The starting design was a 71-residue minibinder that sat against a diguanylate cyclase from an Actinomycetota bacterium, possibly a single domain of the enzyme. All structures and effects on binding described here came from computation, not experiment.

Target sequence: MSQMDGIFSHDGVKDVLTHCASPPFFYQSLNREIALSERKGHIFSLIRIVLNMSSDYEVKIIEFSHVLRNLTRDEDLVARLGELEFTILLRGEEREAATFRKRIALHYENEIIRGISQVTVVPGEGALEILNRLDAEDLLSLS

Starting design: LIPAYQAFASSREATRRLRERYDELRRAGYSSPPALTEEVGGFVKDFLGDRTDLDNAKLIAHHMVRVLRAQ

Binder helix 4 made much of the interface. Its L59 lay against target Y27, A127 and L128, and its H63 against target P23 and Y27. Binder H62 hydrogen-bonded to target Y27 and D135, while binder R66 formed salt bridges with target E85 and D135, close to the like-charged target R48. In helix 1, I2 and Y5 covered the patch around target P24. Helix 2 touched target M4, and helix 3 reached target L128 and N132. Each variant was made from, and compared with, the best design up to that point, called the parent sequence.

Y5M+L18E+L59P+R66N ranked far lower than the parent sequence. No reliable pose was obtained, so the new contacts could not be assessed. Proline probably disturbed helix 4 where L59 had met target Y27 and L128, and asparagine could not replace the salt bridges of R66, but the four effects could not be separated.

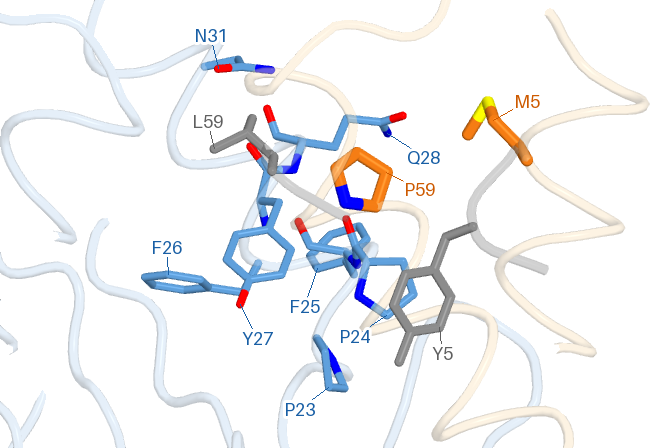
L59P and Y5M, with the variant laid onto the earlier pose near target P23, P24 and Y27; old side chains are gray, new ones orange and target residues blue. Each close-up shows one of several predicted models, with close polar atoms joined by dashes; the discussion ignores those that don't recur across predictions.

I2A+R12Q+H62K+R66Q was expected to reduce affinity greatly. Of the target residues covered by I2 (G12, P24, F25 and Q28), alanine kept only P24 and a backbone hydrogen bond to Q28. K62 formed a salt bridge with target D135 but lost the hydrogen bond to target Y27, and Q66 offered target E85 only a neutral hydrogen bond. Position 12 stayed off the interface. Thinner packing and weaker charge pairing at position 66 may both have contributed.

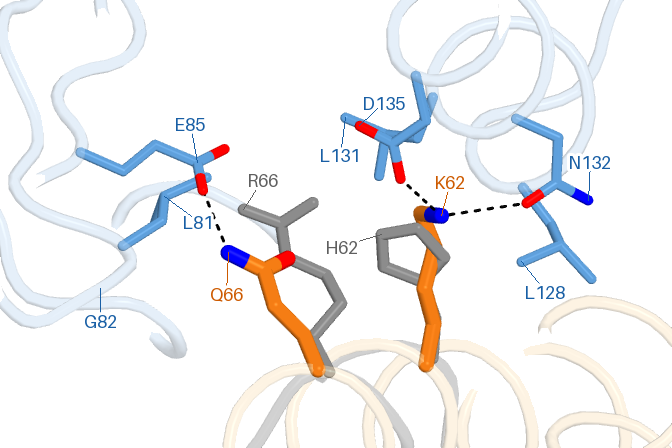
H62K and R66Q beside target E85, L128, L131, N132 and D135.

Y5H alone ranked lower. The tyrosine in helix 1 had spanned target H10, P23 and P24, whereas histidine reached only P24. Proline rings pack well against aromatic faces, and the smaller, more polar imidazole probably covered them less well. New contacts from binder H63 and R66 did not make up the difference.

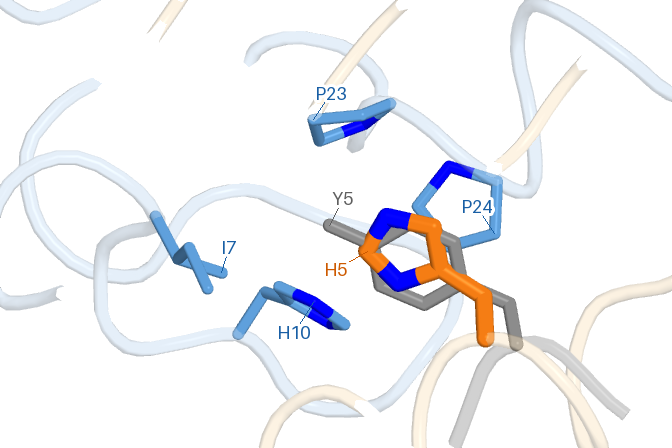
Y5H beside target H10, P23 and P24.

H63Q was expected to enhance affinity, and this variant became the parent sequence. Glutamine kept the histidine's packing on target P23 and Y27 and added hydrogen bonds to Y27 and the backbone of target L81. Its flexible amide, both donor and acceptor, apparently suited these polar groups better than a rigid ring. The gain came even though binder R66 lost its salt bridge with target D135.

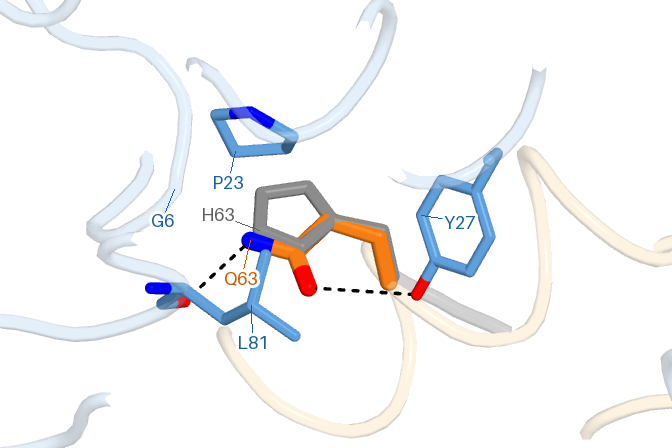
H63Q among target P23, Y27 and L81.

A large drop in predicted affinity followed A9V+H62M+Q63S+R66Q. M62 still lay on target L128 and L131 but lacked the histidine's hydrogen bonds. The short S63 kept only packing on target Y27, and Q66 lost the salt bridge to target E85. Helix 4 thus gave up much of its polar network, which probably outweighed new contacts between V9 and target F8 and between binder R69 and target D135.

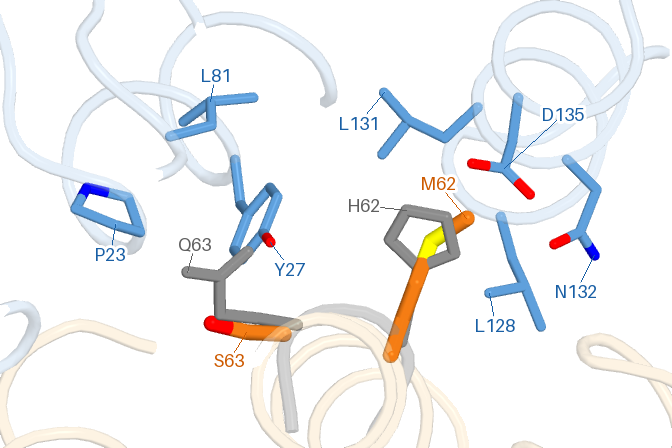
H62M and Q63S near target P23, Y27, L81, L128 and D135.

R12P ranked lower than the parent sequence. Neither residue made a lasting contact with the target, so the contacts did not explain the result. Proline lacks a backbone NH and may have disturbed helix 2.

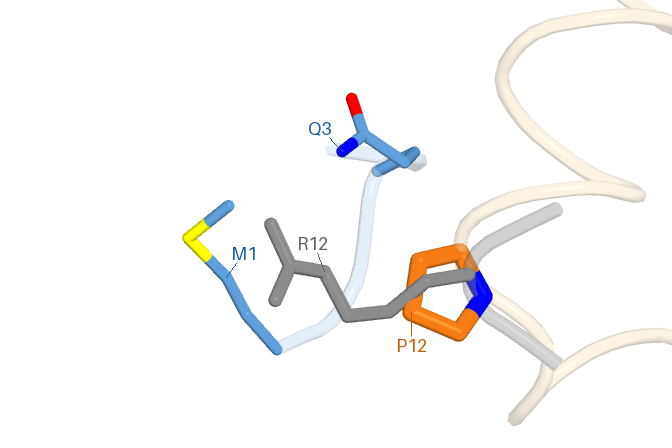
R12P near target M1 and Q3.

R19V+K58A+R66Q+L68F was expected to reduce affinity sharply. A58 scarcely reached target L128, on which the lysine had rested, and Q66 traded the salt bridge with target E85 for a hydrogen bond to target D135. V19 lost a marginal contact with target M1, and binder N56 lost its hydrogen bond to target N31. F68 added target Q3 to its contact with M4, but this peripheral gain evidently did not offset the losses.

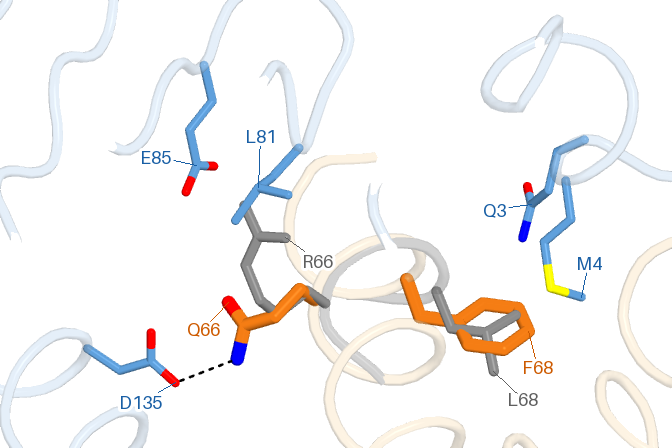
R66Q and L68F with target Q3, M4, E85 and D135.

On its own, Y5F ranked lower. Without the hydroxyl, the ring packed on target P24 and Y27 instead of P23 and P24, and binder L1 moved from target P24 to Q28. Poorer coverage of the proline pair was a plausible cause, as with histidine at this position.

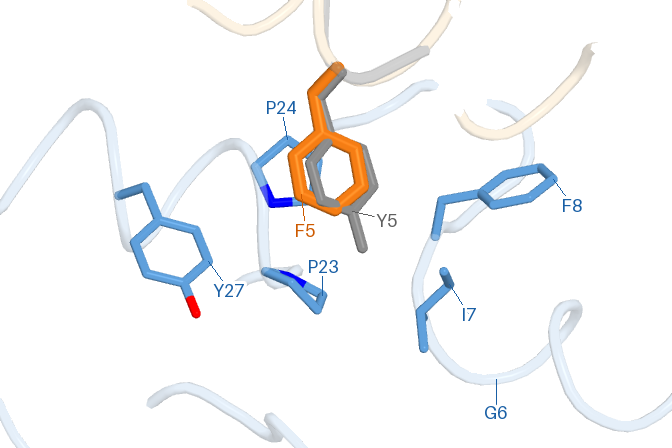
Y5F beside target P23, P24 and Y27.

Affinity was also expected to fall with L18A. The leucine in helix 2 had packed on target M4, and alanine made no sustained contact. This suggested that even a hydrophobic contact at the edge of the site was useful, although leucine may also have supported the binder's own fold.

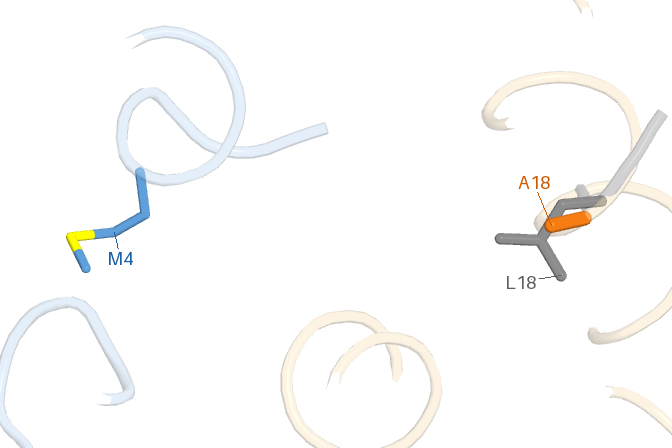
L18A beside target M4.

Q6Y+E38L+Q63F+M64Y ranked far lower. F63 packed on target F8, P23 and Y27 but could not make the glutamine's hydrogen bonds to target Y27 and L81, probably leaving polar groups unpaired. Y6 left target G12 and only grazed target H10. The larger Y64 still touched just target M4, and position 38 remained marginal to target L128. The added hydrophobic bulk brought little new contact.

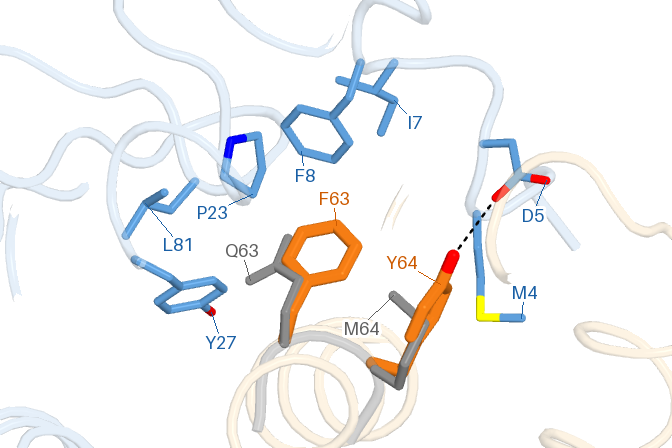
Q63F and M64Y near target M4, F8, P23, Y27 and L81.

L1F+Q6A+P34H+Q63E was expected to reduce affinity, and the pose shifted. E63 kept hydrogen bonds to target Y27 but lost the one to the L81 backbone, consistent with a carboxylate being unable to donate as an amide does. A6 lost target G12, F1 gained target Q28, and H34 stayed on target N132. Binder Y5 also slipped off target P23, so the loss could not be assigned to one edit.

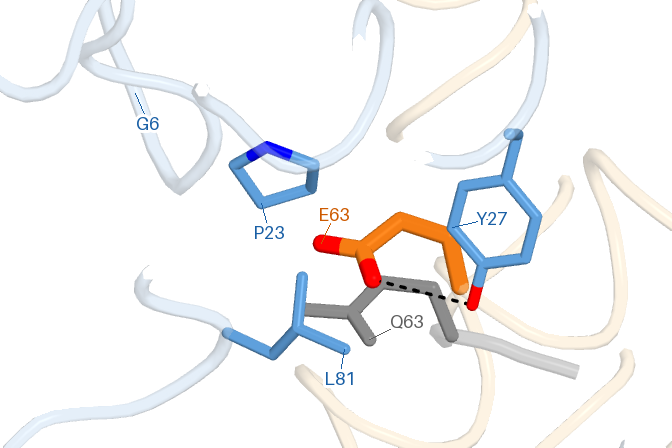
Q63E among target P23, Y27 and L81.

Y5F+Q6M+A9E+R21Y ranked higher and became the parent sequence. M6 extended the glutamine's contact with target G12 to H10. E9, where alanine had made no regular contact, packed on target I7 and hydrogen-bonded to H10. F5 now covered target P23, P24 and Y27 together, and binder R66 gained a hydrogen bond to Y27, while Y21 stayed off the interface. Because Y5F alone had ranked lower, the longer side chains at positions 6 and 9 may have supplied the gain or helped seat the ring, but neither was tested alone.

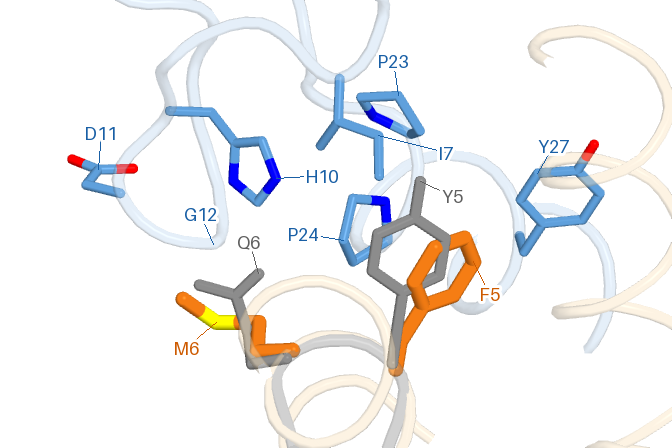
Y5F and Q6M with target I7, H10, G12, P23, P24 and Y27.

Q71K left predicted affinity about the same, and the parent sequence was retained. The C-terminal glutamine had packed on target Q3 and hydrogen-bonded to its backbone, whereas lysine made no persistent contact. Such terminal contacts are often exposed and mobile, which may be why they counted for little.

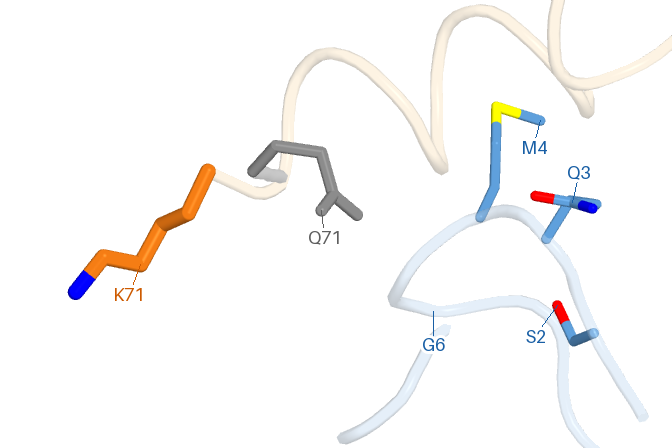
Q71K near target S2, Q3 and M4.

L59I was expected to reduce affinity. Leucine had bridged target Y27, A127 and L128, but isoleucine touched only Y27. Binder T37 also lost target L128, and binder N56 its hydrogen bond to target N31. Since the two residues are equal in size, shape was the likely cause: isoleucine branches nearer the backbone and apparently could not fill the same space.

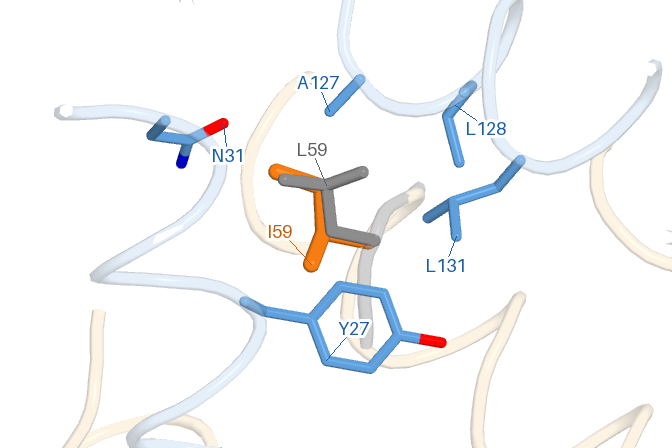
L59I among target Y27, N31, A127 and L128.

R17E ranked about level with the parent sequence and was not carried forward. Neither side chain at this helix 2 position engaged the target, which probably explained why reversing the charge mattered so little.

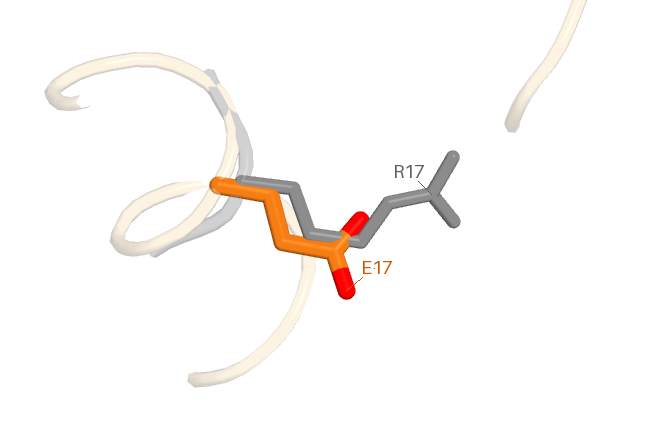
R17E, with no target residue close enough to be drawn.

E38N+M64W+R66N+L68F ranked far lower. R66 had formed a salt bridge with target E85, hydrogen-bonded to target Y27 and packed on target L81, and the short, neutral asparagine kept none of these. W64 and F68 lost the contacts their predecessors had made with target I7 and M4, respectively, suggesting that the rings fitted poorly together. Position 38 again only brushed target L128.

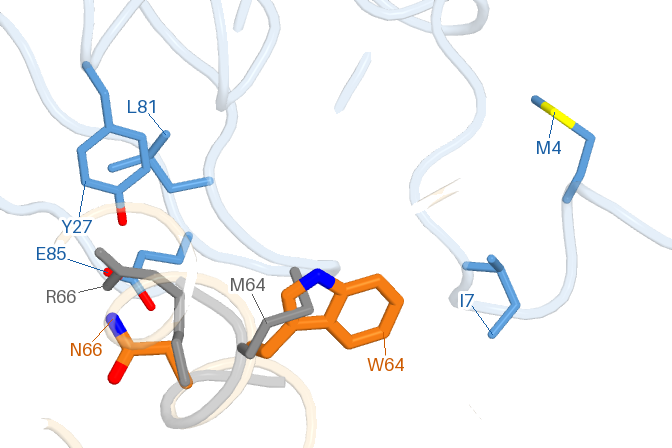
R66N and M64W near target I7, Y27, L81 and E85.

The best design overall carried Y5F+Q6M+A9E+R21Y+H63Q. It ranked far higher than the starting design, and its interface was predicted with confidence.

Final design: LIPAFMAFESSREATRRLREYYDELRRAGYSSPPALTEEVGGFVKDFLGDRTDLDNAKLIAHQMVRVLRAQ

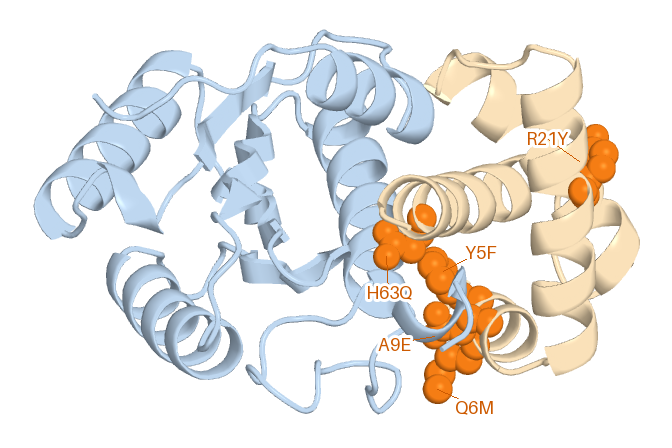
The whole final complex, with the target pale blue, the binder pale orange and side chains that differ from the start as orange spheres.

The predictions favored a binder that surrounded target Y27 with both packing and hydrogen bonds. In helix 4, the clearest preferences were leucine at position 59, reaching target A127 and L128, and glutamine at 63, bonding to target Y27 and the L81 backbone. They also favored keeping histidine at 62 for target Y27 and D135, and a long, positive arginine at 66 for target E85, although these two were replaced only alongside other edits. In helix 1, the favored arrangement was isoleucine at 2, a six-membered aromatic ring at 5 covering both target P23 and P24, and methionine at 6 with glutamate at 9 reaching target H10. Leucine at 18 was preferred to alanine, while positions 17 and 71 tolerated the charge changes tried. The predictions argued against proline in the helices, isoleucine at 59, and combinations that shortened contacting side chains, removed the polar bonds of helix 4 or placed bulky rings at positions 63, 64 and 68.